A tryptophan in a loop sits beside an exposed strand edge and a hydrophobic surface lined by helices. Together they form the site studied here, on the Chorein N-terminal domain of intermembrane lipid transfer protein vps13F from Dictyostelium discoideum.

Target sequence: FESIVSNLLTRYLKEYIKALNTDNLNISIWSGNVSLENLELKSRALEKFNLPFTIKEGFLGKLSLKIPWNNLKTEPVIVVIDQLYITASPKSTTVWNEEDEDLLLQKKLKKL

Starting minibinder, 64 residues: DNSGRIEVEYRAPDGRSHTLTVNARDSDRSIRRQVERFVRENFGGDEAAFEAVQPAIELAKLIQ

Every structure and binding outcome below is computed from modelled complexes, and none is measured.

The binder's first strand pairs with the target's strand edge, its backbone hydrogen bonding to target Val77, Val79 and Ile81. Its second helix lies across the hydrophobic surface, running from target Phe53, Leu46 and Phe49, past Tyr16 and Tyr12, to Ile67 and the tryptophan, Trp69. Each design makes replacements in the running best, initially this starting binder.

Introduced into this binder, Arg32Met and Gln64Met are a neutral change for predicted binding. Arg32, on the binder's first helix, rests against target Phe49, whereas Met32 meets target Gln106, Leu109 and Lys110 in a shifted pose. At the binder's C-terminus, Met64 touches target Val77 just as glutamine does. The design seems to trade one set of contacts for another, and the starting binder stays.

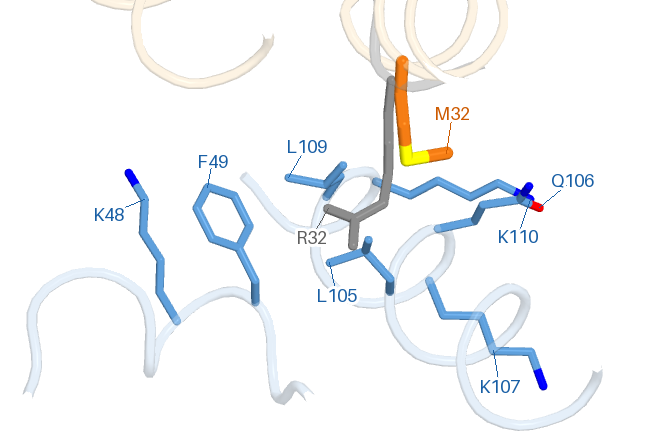
Arg32Met near target Phe49, Gln106, Leu109 and Lys110, with the old side chain gray, the new one orange and target residues blue. In every panel, a dashed line is a polar contact in that particular model; the text counts only contacts that most of the models share.

Status of Glu7Leu with Arg11Ser: predicted affinity is diminished versus the running best. Both positions lie on the pairing strand, where Glu7 leans on target Pro76 and Arg11 on target Asp82. The new binder cannot be placed reliably, so its contacts are unknown. Removing a positive side chain beside an aspartate is one plausible cost, and neither replacement is kept.

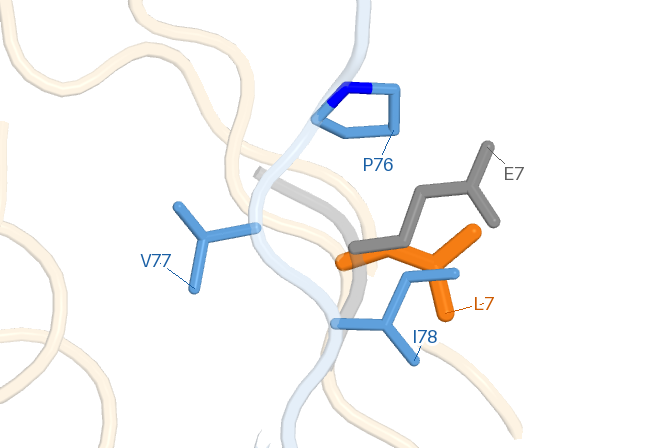
Glu7Leu beside target Pro76, Val77 and Ile78.

The variant with Ile6Met, Arg11Met and Ala56Leu is predicted to leave this binder less able to bind the target. Strand residue Ile6 only grazes target Pro76 and Val77, and Ala56 on the second helix grazes target Val79 and Ile81. Again no dependable pose emerges. Crowding by leucine or the loss of Arg11's charge could be responsible, but the effects cannot be separated, and all three are dropped.

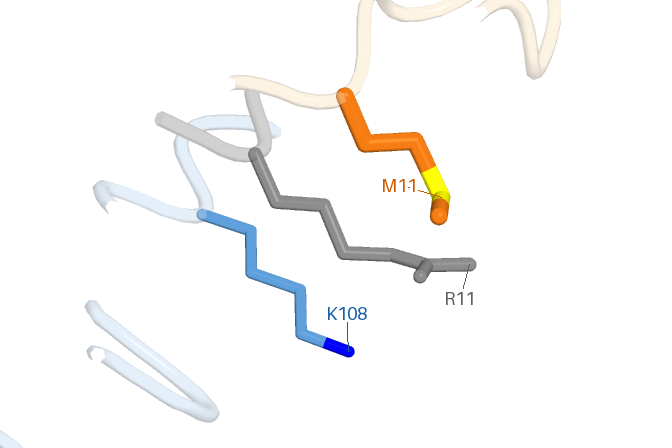
Arg11Met near target Lys108, with the old binder laid onto the new pose.

With Arg5Pro, Val53Ile and Glu58Asp, the binder is predicted to outperform the running best. Pro5 keeps arginine's backbone hydrogen bond to target Val77 and widens its contact from target Pro76 to Thr74 and Glu75 as well. Proline can pair this way because its carbonyl still accepts a hydrogen bond. On the second helix, Ile53 only brushes target Ile81, as valine does, while the shorter Asp58 gives up a hydrogen bond to target Tyr16 and skims Tyr12. The pose shifts, and the backbone of binder Pro55 gains a hydrogen bond to target Tyr12. The benefit may come from this overall reseating, and all three replacements carry forward.

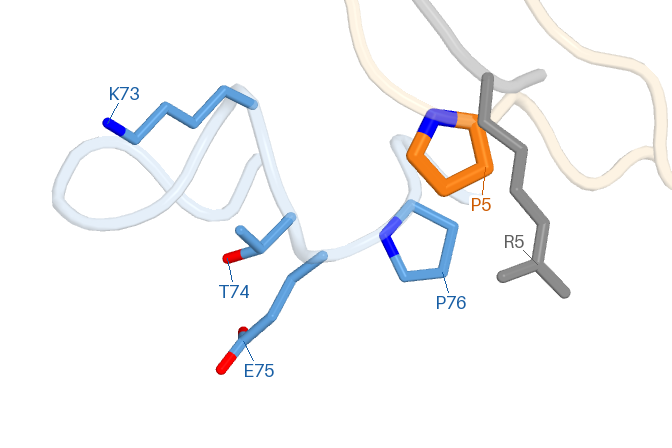
Arg5Pro alongside target Lys73, Thr74, Glu75 and Pro76.

The Glu7Gln and Leu62Ala variant is expected to lose affinity for the target. Gln7 preserves the backbone pairing with target Val77 and Val79. Near the end of the second helix, Ala62 still touches target Tyr12, but a methyl group can cover much less of an aromatic ring than leucine can. That is the likelier cost, and the pair is set aside.

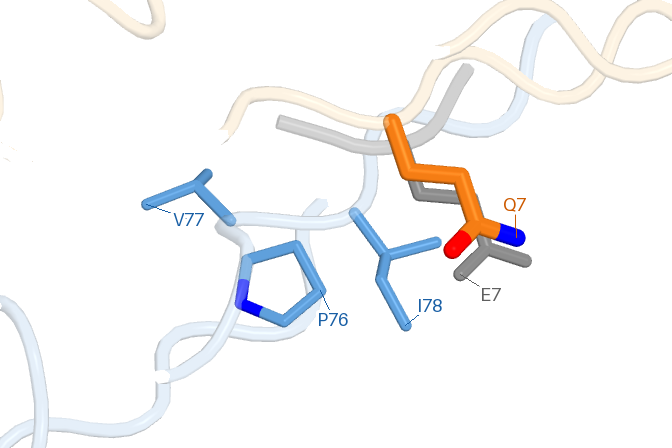
Glu7Gln next to target Pro76, Val77 and Ile78.

Introduced together, Glu7Gln and Glu47Pro are a neutral change for modelled binding. Gln7 matches glutamate's strand pairing and its contact with target Ile78. At the start of the second helix, Pro47 settles against target Phe53, which Glu47 hardly reaches in the running best. Meanwhile binder Tyr10 and Arg11 lose their packing against target Leu84 and Asp82, perhaps cancelling any gain. The running best is unchanged.

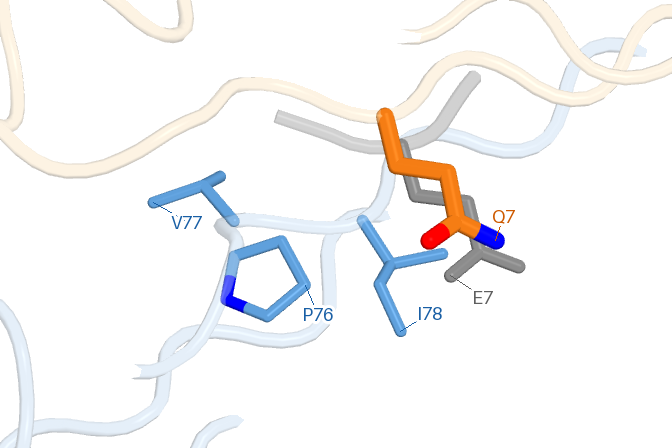
Glu7Gln with the target stretch from Pro76 to Ile78.

Status of Pro55Asn with Ile63Leu: computed affinity falls below that of the running best. Both sit on the second helix, Pro55 against target Tyr16 and Ile63 against target Ile67 and Trp69. The resulting pose is too uncertain to supply new contacts. A small polar residue may suit the tyrosine less well, or leucine's different branching may fit poorly beside the tryptophan. Neither is adopted.

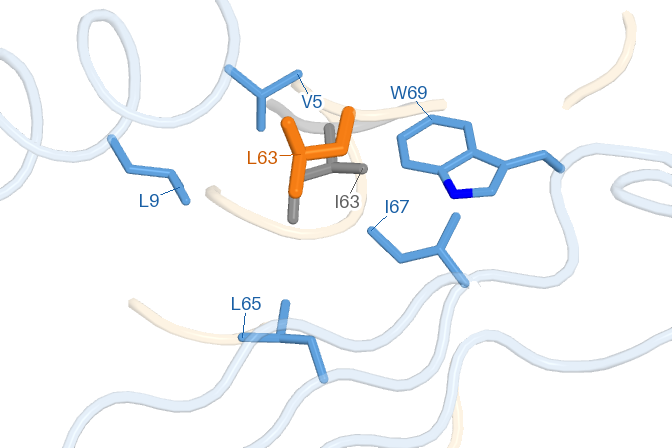
Ile63Leu among target Val5, Leu9, Leu65, Ile67 and Trp69.

The Glu7Val and Leu59Met variant is predicted to leave the binder less able to bind. Val7 maintains the strand pairing but touches target Pro76 instead of Ile78. On the second helix, Leu59 nestles among target Leu9, Tyr12 and Leu65; methionine keeps the leucines but exchanges Tyr12 for Leu13. The pose shifts, and binder Glu9 and Tyr10 come away from target Val80 and Leu84. This suggests a poorer fit along the strand, and the design is dropped.

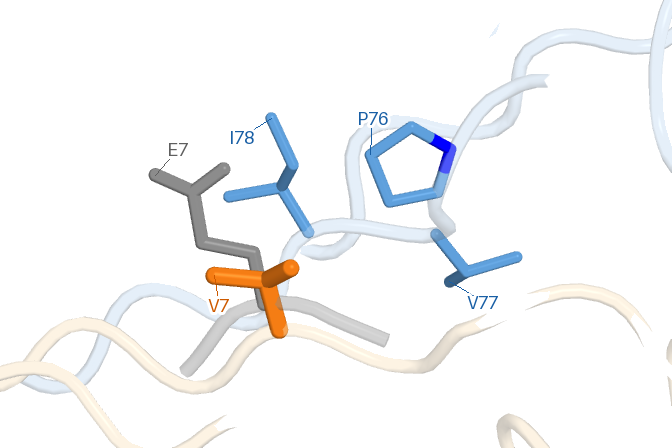
Glu7Val opposite target Pro76, Val77 and Ile78.

With Glu47Pro and Glu51Val, the binder is predicted to outperform the running best by a wide margin. Pro47 again lies against target Phe53. A turn further along the helix, Val51 keeps glutamate's contact with target Leu46 and adds Ile86, which binder Ala48 now reaches too. Two charged side chains have become nonpolar beside a hydrophobic patch, probably making it easier to bury, and proline is generally comfortable in a helix's first turn. The earlier neutral result for Pro47 hints that Val51 matters, although neither is tested alone. Both enter the running best.

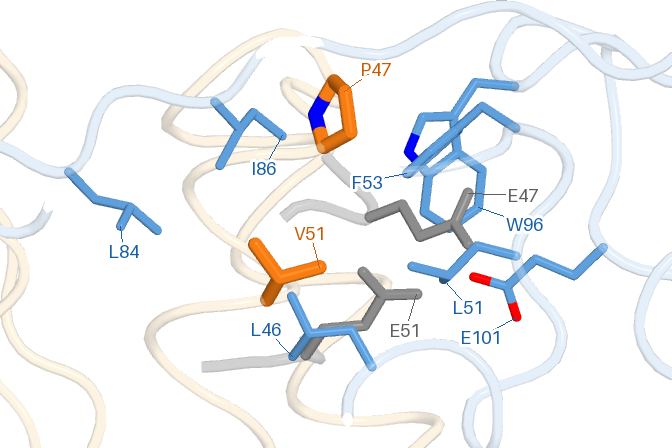
Glu51Val and Glu47Pro with target Leu46, Leu51, Phe53 and Ile86.

The Pro5Arg and Glu7Arg variant is expected to keep the affinity of the running best. Both arginines preserve the strand pairing. Arg5 trades proline's contact with target Glu75 for a hydrogen bond to the backbone of target Thr74, and Arg7 leans on target Pro76 instead of Ile78. The binder's N-terminus gains backbone bonds to target Lys73, while binder Val8 and Pro13 leave target Val79 and Tyr85. Gains and losses appear to balance, and the running best stands.

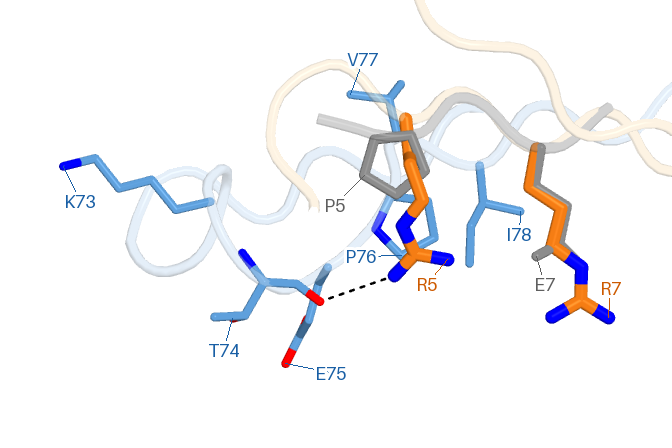
Pro5Arg and Glu7Arg along the target segment from Lys73 to Ile78.

Introduced into this binder, Arg33Ala and Gly45Ala are a setback for predicted binding. Arg33 on the first helix and Gly45 in the following loop only skim target Glu101 and Trp96, respectively, and neither alanine makes a lasting contact. Such faint contacts explain little. The loop may need glycine's flexibility to position the second helix, whose Ala48 loses touch with target Ile86. The original residues stay.

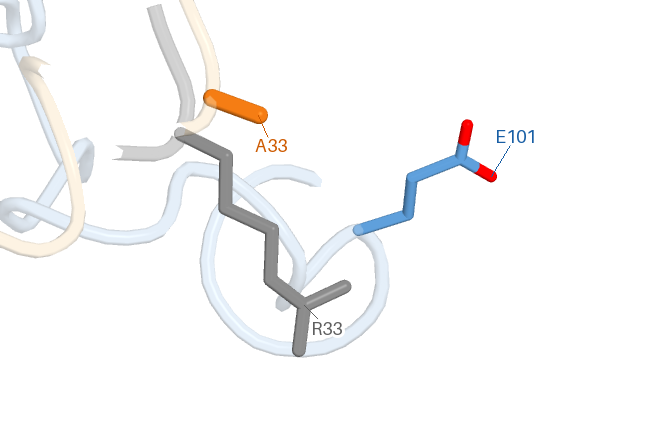
Arg33Ala near target Glu101.

Status of Pro5Tyr with Arg32Phe: predicted affinity is probably diminished versus the running best. Tyr5 holds on to target Pro76 and Val77 but not Glu75. Phe32 cannot make arginine's hydrogen bond to the backbone of target Phe49, and lies instead against target Glu101, Asp102 and Leu105, a largely acidic setting for a nonpolar ring. The salt bridge from binder Arg11 to target Asp82 also disappears. Any of these could contribute, and the pair is not kept.

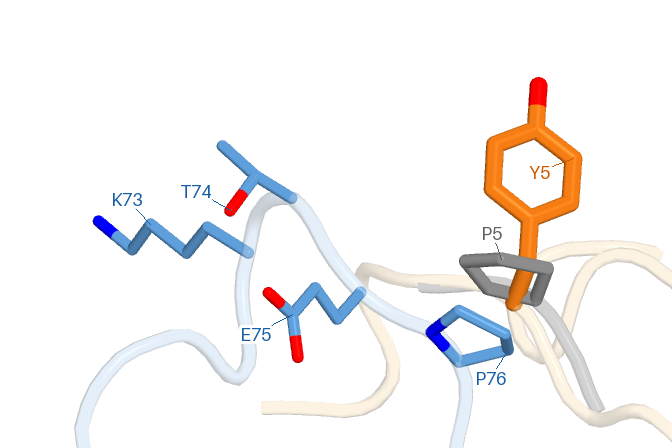
Pro5Tyr beside target Lys73, Thr74, Glu75 and Pro76.

The Glu7Arg and Pro47Glu variant is predicted, with some doubt, to leave the binder less able to bind. Arg7 retains the strand pairing and the contact with target Ile78, and Glu47 still reaches target Phe53, so the contacts at these positions do not explain the result. Returning a charge to the hydrophobic patch is a reasonable suspect. The running best remains as it is.

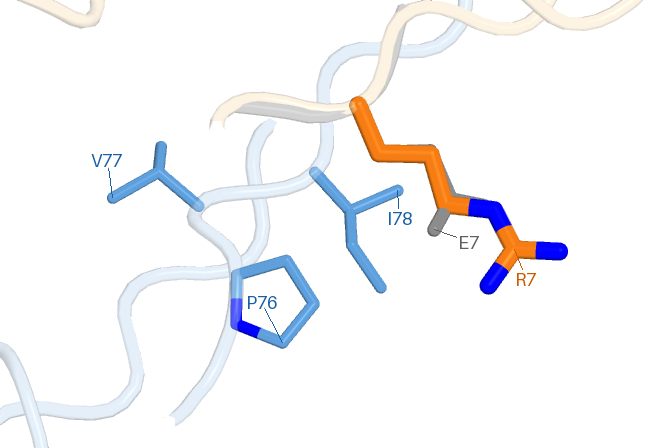
Glu7Arg with target Pro76, Val77 and Ile78.

With Glu7Trp, Arg32Trp and Arg40Lys, the binder is predicted to underperform the running best by a wide margin. Trp7 makes the same contacts as glutamate despite its bulk. On the first helix, Arg32's hydrogen bond to the backbone of target Phe49 and Arg40's salt bridge to target Glu101 both vanish, and neither new residue engages the target steadily. Losing these polar links together may account for the drop. None of the three carries forward.

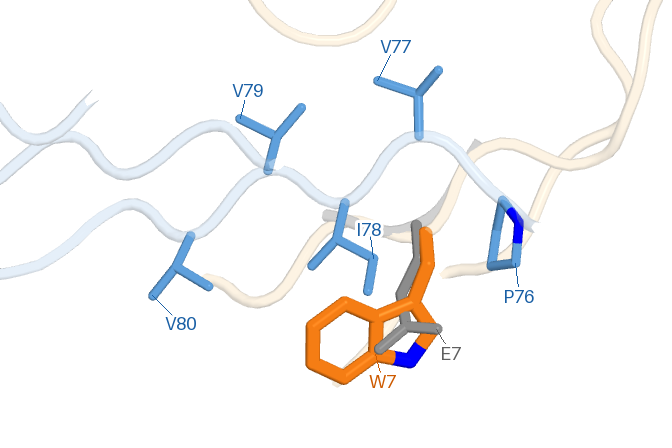
Glu7Trp alongside the target stretch from Pro76 to Val80.

The Phe50Tyr and Pro55Arg variant is expected to gain affinity for the target. Like proline, Arg55 lies against target Tyr16 and bonds through its backbone to target Tyr12, while staying in touch with target Phe49. Its long side chain also adds hydrogen bonds to Tyr16 and to the backbone of target Ala45. Earlier on the same helix, Tyr50 only grazes Phe49, whereas phenylalanine rests on target Phe49 and Leu51. Arginine's nonpolar stem and hydrogen-bonding tip look like the source of the gain, though the replacements are not separated. Both join the running best.

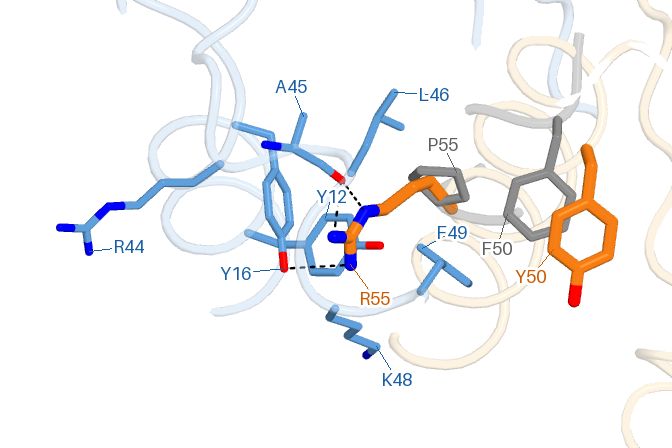
Pro55Arg and Phe50Tyr among target Tyr12, Tyr16, Ala45 and Phe49.

Introduced together, Gly4Tyr, Val51Trp and Ala56Asp are a setback for modelled binding. In the N-terminal loop, Tyr4 engages target Leu72 and Lys73, which glycine scarcely meets. Trp51 spreads beyond valine's partners, target Leu46 and Phe49, to Tyr16, Leu41 and Ala45. Asp56, however, puts a carboxylate where alanine sits against target Val79 and Ile81. Burying that charge may outweigh the added contacts, or the tryptophan may be too large, and the design is set aside.

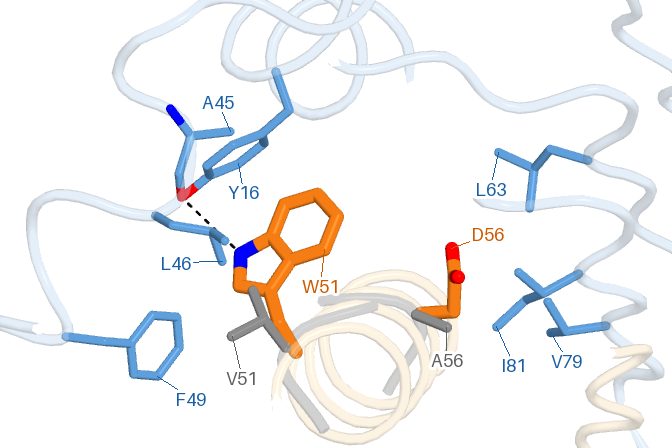
Val51Trp and Ala56Asp with target Tyr16, Leu46, Phe49, Val79 and Ile81.

Status of Pro5Arg with Glu7Arg, now in the binder carrying Tyr50 and Arg55: predicted affinity is slightly improved over the running best. Arg5 keeps target Pro76 and Val77 but gives up proline's contacts with Thr74 and Glu75, and Arg7 reproduces glutamate's contacts. Binder Ser3 gains a backbone hydrogen bond to target Lys73. That bond also appears when this pair is neutral, so the contacts do not fully explain the small benefit. Both replacements are kept.

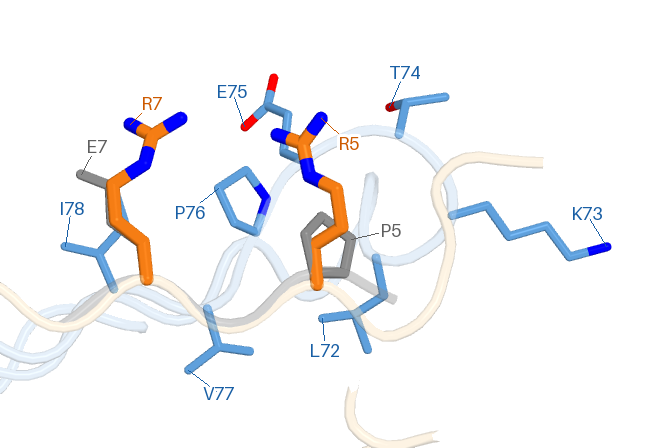
Glu7Arg and Pro5Arg along the target segment from Leu72 to Ile78.

This last design is the best overall: DNSGRIRVEYRAPDGRSHTLTVNARDSDRSIRRQVERFVRENFGGDPAAYVAIQRAIDLAKLIQ

It is predicted to bind far better than the starting binder, with a confidently modelled interface. It carries Glu7Arg, Glu47Pro, Phe50Tyr, Glu51Val, Val53Ile, Pro55Arg and Glu58Asp, while position 5 is back to its original arginine.

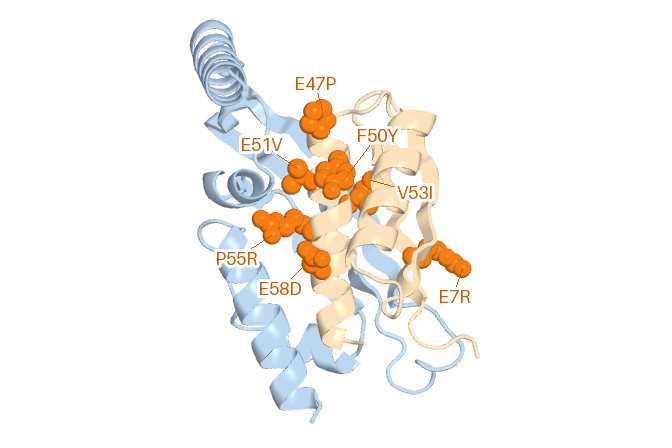
The whole final complex, with the target pale blue, the binder pale orange and side chains that differ from the start as orange spheres.

The predictions favor a binder that pairs a strand with the target's edge from Val77 to Gln83 and covers the adjoining hydrophobic surface with a helix. Binder positions 5, 7, 9 and 11 carry the pairing through their backbones. Position 5 accepts proline or arginine, and position 7 long polar side chains of either charge. Arg11 supplies a salt bridge to target Asp82. Designs that remove Arg11 or make position 7 hydrophobic all fare worse, though always alongside other replacements.

On the helix, the predictions favor compact nonpolar residues at 47 and 51, facing target Phe53 and Leu46, and an arginine at 55 that can hydrogen bond to target Tyr16 and Ala45. They also favor keeping a small alanine at 56 against target Val79 and Ile81, leucines at 59 and 62 around target Tyr12, and isoleucine at 63 beside target Trp69. They argue against placing acidic side chains on the hydrophobic surface, stripping the first helix of its polar links, and adding bulk merely to touch more of the target.